User: The target is an anti-sigma factor antagonist from Rhodobacterales. Its site mixes charged loops with nonpolar side chains, so a binder must cover greasy surface without stranding charges away from water. How do variants of this antibody Fv handle that?

Target: MNITSETTGDLQILTVHAQRIDAVAAIQFKDTVRELTADQDTAVVLDLSQVDFIDSSGLGAIVASMKQLGKERPLHLAGLTPIVSKVFALTRMERVFKIFKSPHEAVQIDEAKSA

Starting binder: VH: EVQLVESGGGLVQPGGSLRLSCAASGFKIRWRTMNWVRQAPGKGLEWVGEIIPKYLGGTTHYAESVKGRFTISRDDSKNSLYLQMNSLKTEDTAVYYCARLHSPEDYGPLSDDDEEPWGQGTTVTVSS VL: DIVMTQTPLSLSVTPGQPASISCKSSQSLVDSKGRTYLNWVLQKPGQSPQRLIYEASNRASGVPDRFSGSGSGTDFTLKISRVEAEDVGVYYCMQDLTRYTFGQGTKLEIK

Structure prediction before any mutation:
């Protein structure tokens, strides 16, 4: 699976260049994220802005990727498409993950808190 | 095992300054919003302020009763939280706790988010 | 600032009997996604505070099932189905929607 990594300060942004994270892609997705995050100790944001389909296997792979970072490294999501965002709402996964509008919002979160 | 240990309390005169420390173990404060909460003798709990993780902007927020006089800082490499208290008043007399209160803005794993560790507290007495 | 008001401020209970503590907030603690930003905290004598309930109704790890939280919007209740001697202390509600505000506390004593 094509996932690119960019690290800025204490945050690693992984951009998923795929339209689908489903049962076919789930293992490769987990393995690619493990490889890209293994040599760093940053917080991680998954940019899912190009993803327009996720099934239960895809959701499970994202949860497994969060757990494989270890107990303390945060994994957040960004850029959910409307269809994927609805899947997260229906499955209540929005309660498991912090979800940003974009990766750039993650580095500006203190301005997004209610003032 | 998760622990928070405060230190630096003592007796100080009104108008004085004092610096409190909080040493964390069993987790990394680097990823977490951290808080100070105080309790005046015979009174209830009062939130003092918070500091957001640096990767999320590192911003501080304070209760109005201490704003402009107290400064929260963190040293993630020492896994430590600090409270600098200036222009102290007698009403600042309290036990001061550091705590990792739940914060939706810095979601960790669910098992870590349902724990809110508090320290044992350090006593600050502001008296002439 | 969100004001949190607890009633009663003091409660004396015979062991084995139920107890109920009310907490009212000056504004709704429920966000647009349905999350409720209400917690219950217990401070036992001589100890630091510990969380009992988060998101109005979820028990924190290690909290006995005789403790239950309920409510939504601005009105919340903590119930203890059978009070035990170890339950003595001061109970606080706390909102975490906008920073943090504690109620005045409810001191629970054994009669």
């Amino acid at each position: 699976m094509n996932i690119t990594s960019e690290t800025t300060g204490d945050l690693q942004i992984l951009t998923v260049h795929a339209q689908r994270i489903d049962a076919v892609a789930a293992i490769q997705f987990k393995d690619t994220v493990r490889e890209l995050t293994a040599d760093q100790d940053t917080a991680v944001v998954l940019d899912l802005s190009q993803v327009d389909f996720i099934d239960s296997s895809g959701l499970g792979a994202i949860v497994a990727s969060m757990k494989q970072l270890g107990k303390e490294r945060p994994l957040h999501l960004a850029g959910l498409t409307p269809i994927v965002s609805k899947v997260f709402a229906l499955t209540r996964m929005e309660r498991v993950f912090k979800i940003f509008k974009s990766p750039h919002e993650a580095v500006q979160i203190d301005e997004a808190k209610s003032a | 095992e998760v622990q928070l240990v405060e230190s630096g309390g003592g007796l100080v005169q009104p108008g004085g300054s004092l610096r409190l420390s909080c040493a964390a173990s069993g987790f990394k404060i680097r990823w977490r919003t951290m808080n100070w909460v105080r309790q005046a003798p015979g009174k209830g709990l009062e939130w003092v302020g918070e500091i957001i993780p640096k990767y999320l902007g590192g911003t501080t927020h304070y209760a109005e009763s201490v704003k402009g006089r107290f400064t929260i800082s963190r040293d993630d490499s020492k896994n430590s939280l600090y409270l600098q208290m200036n222009s102290l008043k007698t009403e600042d007399t309290a036990v001061y706790y550091c705590a990792r209160l739940h914060s939706p803005e810095d979601y960790g794993p669910l098992s870590d988010d349902d724990e809110e560790p508090w320290g044992q507290g350090t006593t600050v007495t502001v008296s002439s | 600032d969100i004001v949190m008001t607890q009633t009663p401020l003091s409660l004396s209970v015979t062991p084995g009997q139920p107890a109920s503590i009310s907490c009212k907030s000056s504004q709704s603690l429920v966000d647009s996604k349905g999350r409720t930003y209400l917690n219950w905290v217990l401070q036992k004598p001589g100890q630091s505070p510990q969380r009992l309930i988060y998101e109005a109704s979820n028990r924190a790890s290690g909290v006995p099932d005789r403790f239950s939280g309920s409510g939504s919007g601005t009105d919340f209740t903590l119930k203890i189905s059978r009070v035990e001697a170890e339950d003595v202390g001061v109970y606080y509600c706390m909102q975490d929607l906008t920073r943090y505000t504690f109620g005045q506390g409810t001191k629970l004593e054994i009669k």

Reply: All structures and outcomes here are computed, not measured. Numbering is sequential along each chain, rather than by an antibody scheme. Each round is compared with the parent, the best design so far.

User: Heavy-chain Leu56, in CDR-H2, rests against target Ile109. What would you expect from Leu56 to Asn?

Reply: Expect far weaker binding, with no reliable pose predicted. Asparagine is similar in size but polar, so it probably makes a poor partner for this nonpolar surface. The parent stays.

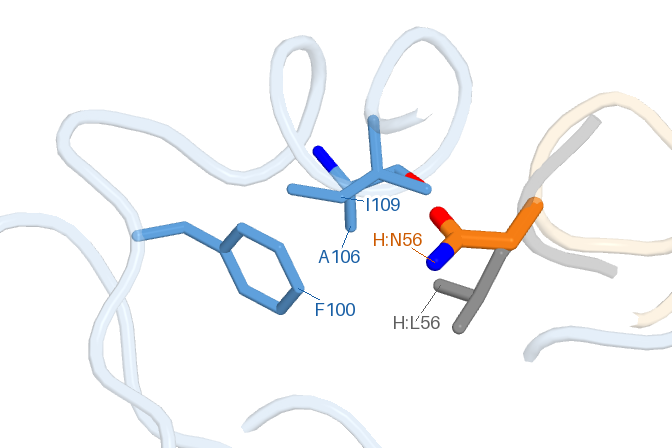
Heavy-chain Leu56 to Asn on the parent's pose, with the old side chain gray, the new one orange, and target Phe100, Ala106 and Ile109 blue. Only one of the repeated predictions is pictured each time, with dashes for its possible hydrogen bonds; some don't hold up in repeat predictions, and the text doesn't count them.

User: Heavy-chain Tyr55 lies against target Asp10, Ala43 and Pro74 and hydrogen-bonds to His76. Is binding worse or better with Tyr55 to Thr?

Reply: Far worse, by prediction, and no convincing complex emerges. Threonine keeps a hydroxyl, but probably cannot reach the histidine or cover the surface that the ring did.

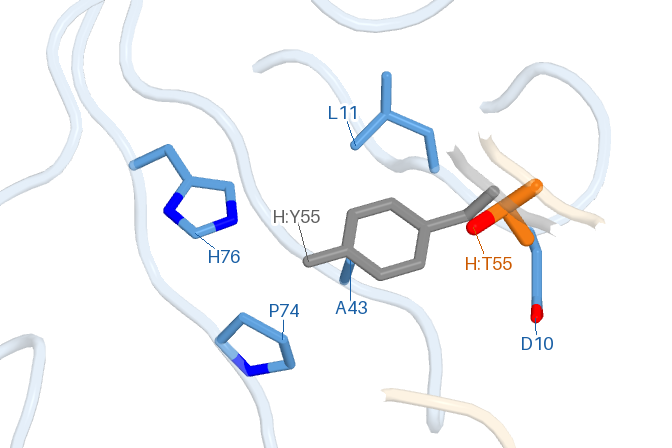
Heavy-chain Tyr55 to Thr on the parent's pose, near target Asp10, Ala43, Pro74 and His76.

User: Heavy-chain Leu110, in CDR-H3, contacts target Val96. Would Leu110 to Val be expected to raise or lower binding?

Reply: Neither; predicted binding is about the same, so the parent stays. The shorter valine makes no lasting target contact, which suggests that the leucine's contact contributes little.

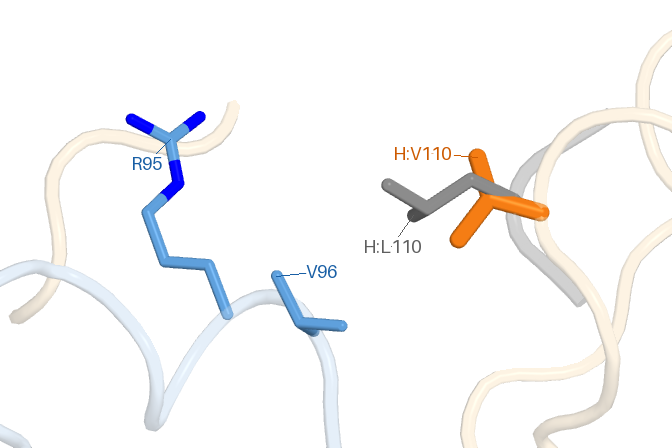
Heavy-chain Leu110 to Val beside target Arg95 and Val96.

User: This round pairs heavy-chain Glu50 to Ala with heavy-chain Tyr55 to Ser. The glutamate has no consistent target contact, while the tyrosine has its packing and its bond to target His76. Is the pair likely to strengthen binding?

Reply: No, it is predicted to weaken binding greatly, leaving no trustworthy pose. The effects cannot be separated, though losing the ring would fit the threonine result.

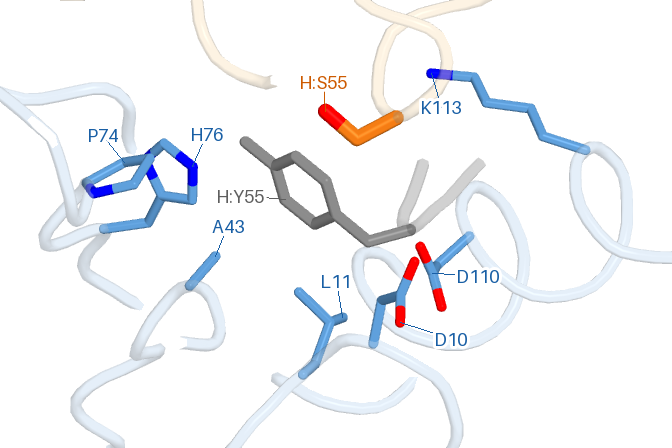
Heavy-chain Tyr55 to Ser near target Asp10, Leu11, Ala43, Pro74 and His76.

User: Heavy-chain Pro109 only grazes target Lys71. What would you expect from Pro109 to Leu?

Reply: Expect weaker binding. Leucine meets target Arg73 and Pro74 in a shifted pose. Heavy-chain Gly108 gains backbone hydrogen bonds to target Leu75 and Val96, and heavy-chain Trp31 bonds to the backbone of target Glu72. However, that tryptophan leaves target Asp41, and heavy-chain Tyr55 leaves target Pro74. The rearrangement may cost more than the added bonds repay.

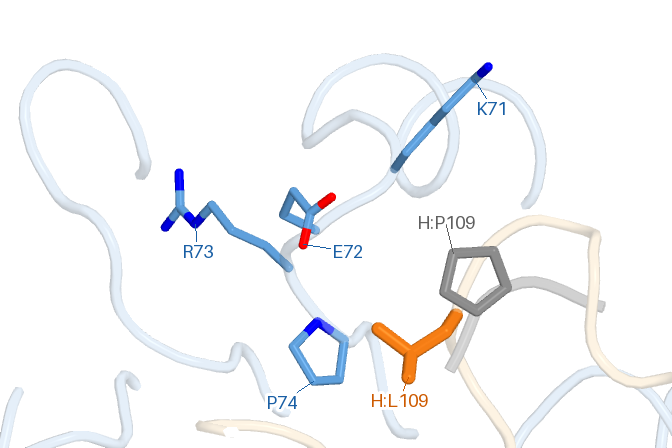
Heavy-chain Pro109 to Leu beside target Lys71, Glu72, Arg73 and Pro74.

User: Back at heavy-chain Leu56, against target Ile109, is binding worse or better with Leu56 to Tyr?

Reply: Much worse in the prediction, which finds no dependable pose. The long, flat ring may not fit where leucine does. Together with asparagine, this suggests that both shape and polarity matter.

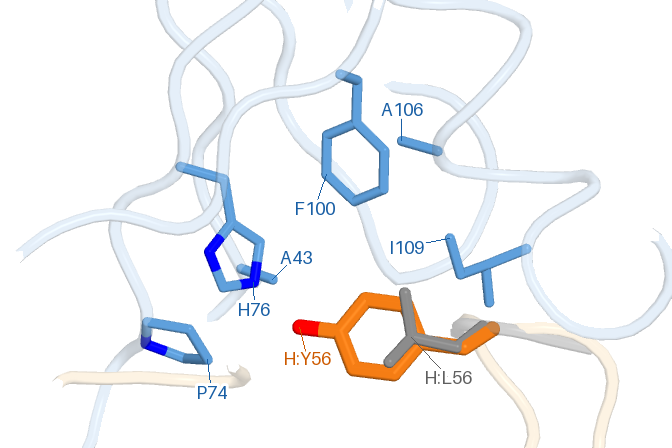
Heavy-chain Leu56 to Tyr on the parent's pose, near target His76, Phe100, Ala106 and Ile109.

User: Heavy-chain Gly57 has no stable target contact, and light-chain Glu55 forms a salt bridge with target Arg95. Would Gly57 to Arg together with Glu55 to Leu raise or lower binding?

Reply: Neither; modelled binding is roughly unchanged, and the parent stays. The new arginine lies along target Val107 and Gln108 and hydrogen-bonds to the valine's backbone, while the leucine gives up the salt bridge. A gain may offset a loss, or both may matter little.

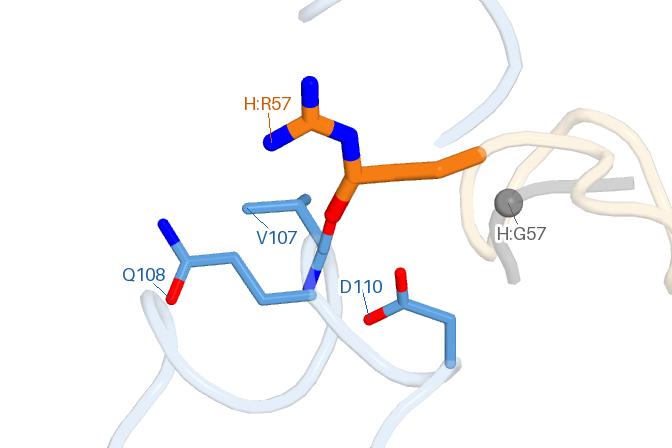
Heavy-chain Gly57 to Arg near target Val107, Gln108 and Asp110.

User: Light-chain Arg35, in CDR-L1, just brushes target Arg95. Is Arg35 to Tyr likely to strengthen binding?

Reply: Yes, predicted binding improves, and this variant becomes the parent. The tyrosine settles against target Arg95 and the pose shifts, bringing heavy-chain Tyr55 onto target Leu11 and heavy-chain Pro109 onto target Val96. The substitution plausibly replaces repulsion between positive charges with a ring that the target's arginine can lie against.

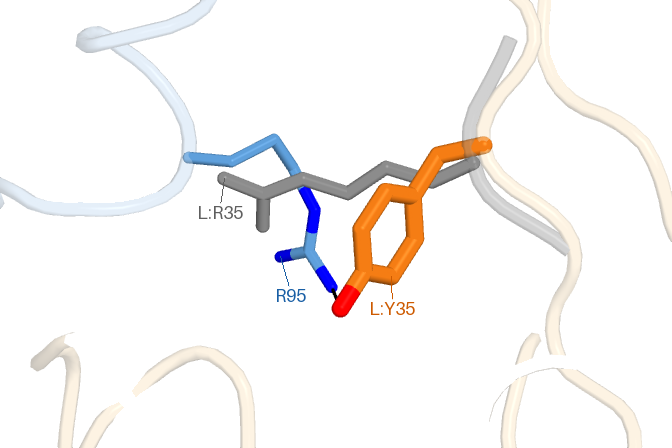
Light-chain Arg35 to Tyr beside target Arg95, with the earlier binder laid onto the new pose.

User: That tyrosine now touches target Arg95, while light-chain Lys33 leans on target Glu94 and forms a salt bridge with it. What would you expect from light-chain Lys33 to Glu plus Tyr35 to Glu?

Reply: Expect much weaker binding, without a credible pose. One substitution puts like charges together and the other removes the ring's packing, so either or both could be responsible.

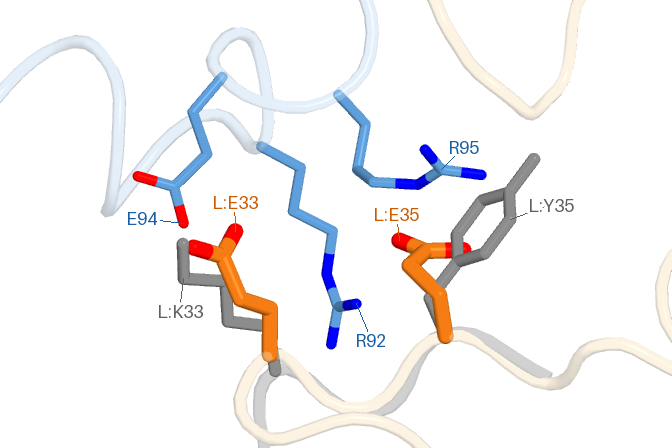
Light-chain Lys33 to Glu and Tyr35 to Glu on the parent's pose, near target Arg92, Glu94 and Arg95.

User: Heavy-chain Tyr107 sits against target Lys98. Is binding worse or better with Tyr107 to Gly?

Reply: Better, as computed, so glycine joins the parent. It only skims target Val96 and Lys98, but heavy-chain Leu56 gains contact with target Phe100, and light-chain Tyr37 hydrogen-bonds to target Arg95. Less bulk or a freer backbone may let the surrounding loops seat more comfortably.

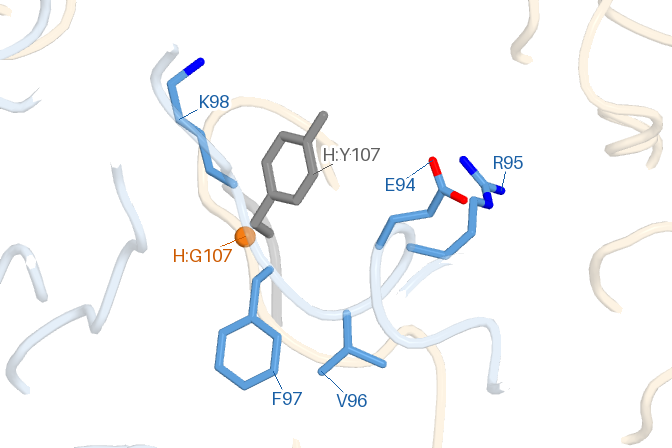
Heavy-chain Tyr107 to Gly beside target Glu94 through Lys98.

User: From that light contact with target Val96 and Lys98, would heavy-chain Gly107 to Lys be expected to raise or lower binding?

Reply: It is expected to lower it sharply. Lysine makes only glancing contact along target Glu94 through Lys98. The pose shifts, contacts around target Glu72 rearrange, and light-chain Tyr37 loses its bond to target Arg95. Like tyrosine, lysine may take up room that the loop needs.

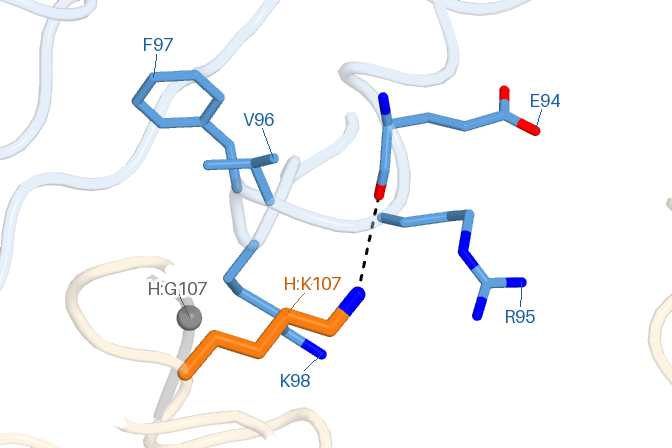
Heavy-chain Gly107 to Lys beside target Glu94 through Lys98.

User: In this parent, heavy-chain Gly57 scarcely reaches target Ile109. Is Gly57 to Met likely to strengthen binding?

Reply: No, the prediction is far weaker binding. Methionine contacts target Val107 and Asp110, but among other changes heavy-chain Lys28 loses a salt bridge to target Asp41 and heavy-chain Leu56 leaves target Lys98. Those losses may outweigh the gains. Bulk alone is a doubtful explanation, since arginine here, alongside another substitution, is tolerated in the starting design.

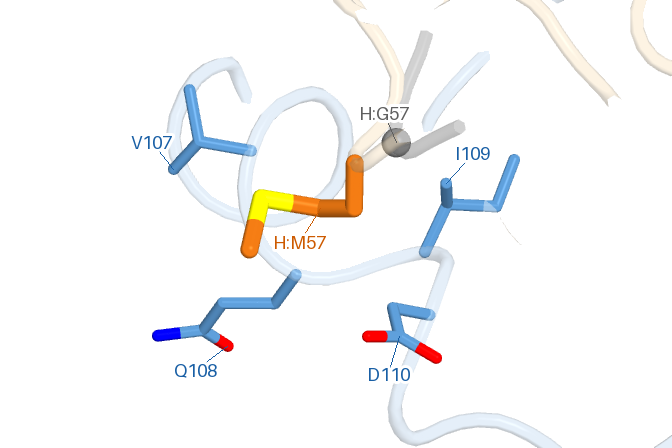
Heavy-chain Gly57 to Met near target Val107 through Asp110, with the parent laid onto the new pose.

User: In CDR-H1, heavy-chain Phe27 grazes target Glu72. Heavy-chain Arg30 forms salt bridges with target Asp10 and Asp41 and bonds to the latter's backbone. What would you expect from Phe27 to Arg plus Arg30 to His?

Reply: Expect far weaker binding. The new arginine pairs with target Glu72, but histidine hardly reaches target Asp41, and heavy-chain Leu56 loses target Lys98 and Phe100. A short, mostly neutral histidine probably serves the two acids poorly, although this round isolates neither substitution.

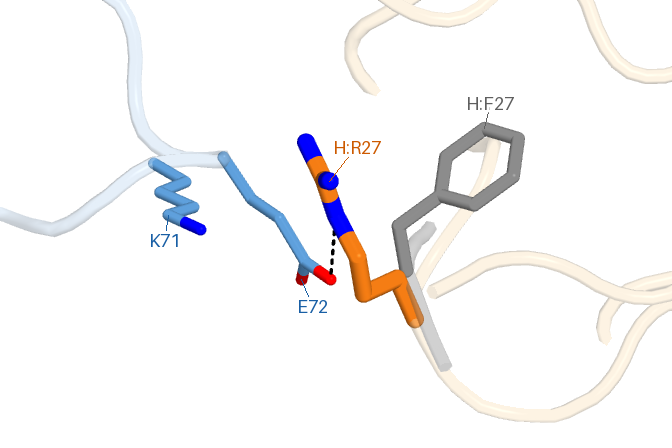
Heavy-chain Phe27 to Arg beside target Lys71 and Glu72.

User: The parent's heavy-chain Arg30 still holds both aspartates, and heavy-chain Pro109 lightly touches target Met66 and Val96. Is binding worse or better with Arg30 to Lys plus Pro109 to Phe?

Reply: Better, by prediction, and both enter the parent. Lysine keeps only the salt bridge to target Asp10, while phenylalanine nestles among target Val63, Met66, Lys67, Met93 and Val96. Filling that largely nonpolar patch while retaining a positive charge near the acids could explain the gain, but the credit belongs to the pair.

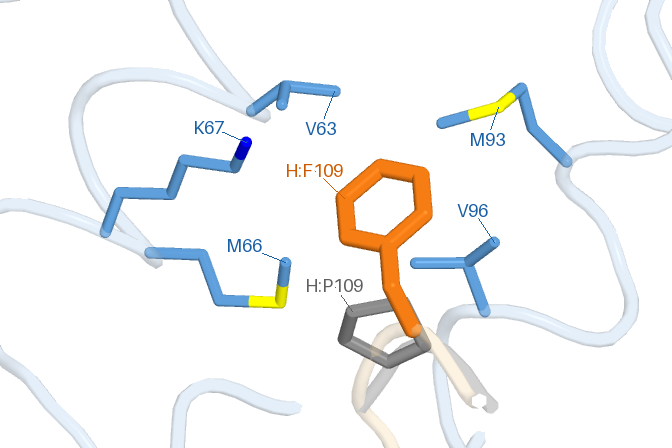
Heavy-chain Pro109 to Phe among target Val63, Met66, Lys67, Met93 and Val96.

User: Heavy-chain Leu56 now rests on target Lys98 and Phe100. Would Leu56 to Val raise or lower binding?

Reply: Lower it greatly, the prediction says, so the parent stays. Valine keeps target Lys98 but misses Phe100. Despite some new contacts elsewhere, heavy-chain Tyr55 loses target Ala43 and heavy-chain Phe109 loses target Val63. Valine is nonpolar but apparently too short.

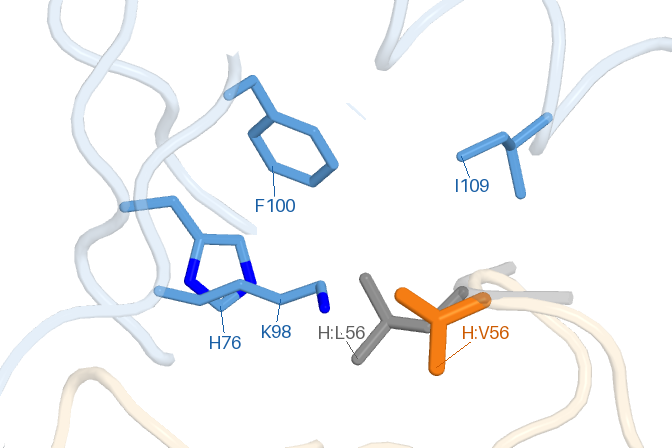
Heavy-chain Leu56 to Val near target His76, Lys98, Phe100 and Ile109.

User: Which design ranks highest overall?

Reply: The one carrying light-chain Arg35 to Tyr and heavy-chain Tyr107 to Gly, Arg30 to Lys and Pro109 to Phe. It is predicted to bind far better than the start, with a confidently modelled interface.

Its sequence: VH: EVQLVESGGGLVQPGGSLRLSCAASGFKIKWRTMNWVRQAPGKGLEWVGEIIPKYLGGTTHYAESVKGRFTISRDDSKNSLYLQMNSLKTEDTAVYYCARLHSPEDGGFLSDDDEEPWGQGTTVTVSS VL: DIVMTQTPLSLSVTPGQPASISCKSSQSLVDSKGYTYLNWVLQKPGQSPQRLIYEASNRASGVPDRFSGSGSGTDFTLKISRVEAEDVGVYYCMQDLTRYTFGQGTKLEIK

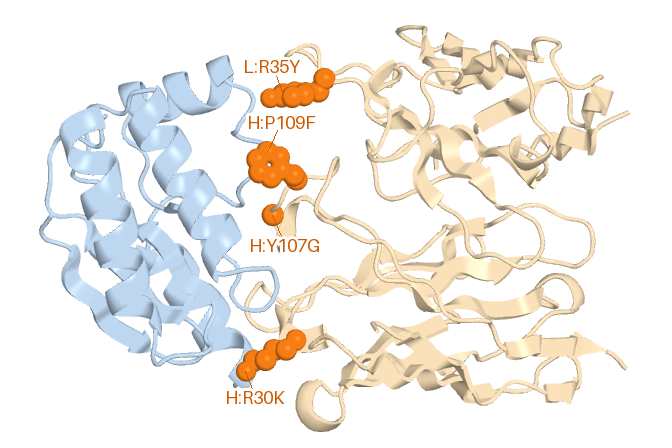
The whole final complex, with the target pale blue, the binder pale orange and side chains that differ from the start as orange spheres.

User: What does this target want from a binder?

Reply: The predictions favor tyrosine at heavy-chain 55, covering target Leu11 and Ala43 and bonding to His76, and leucine at heavy-chain 56, reaching target Lys98 and Phe100. They also favor glycine at heavy-chain 107 and tyrosine at light-chain 35, against target Arg95. Phenylalanine at heavy-chain 109, in the methionine-lined patch, is favored jointly with lysine at heavy-chain 30, facing target Asp10.

Around these, heavy-chain Trp31 spreads over target Thr42, Ala43, Glu72 and Pro74, and light-chain Lys33 pairs with target Glu94, though neither is varied alone.

The predictions disfavor small polar residues at heavy-chain 55; a shorter, polar or aromatic replacement at heavy-chain 56; and methionine at 57, long side chains at 107 or leucine at 109 in that chain. Paired substitutions also caution against acids at light-chain 33 and 35 and against losing the positive charge at heavy-chain 30. A new contact seems worth having only when the rest of the interface can accommodate it.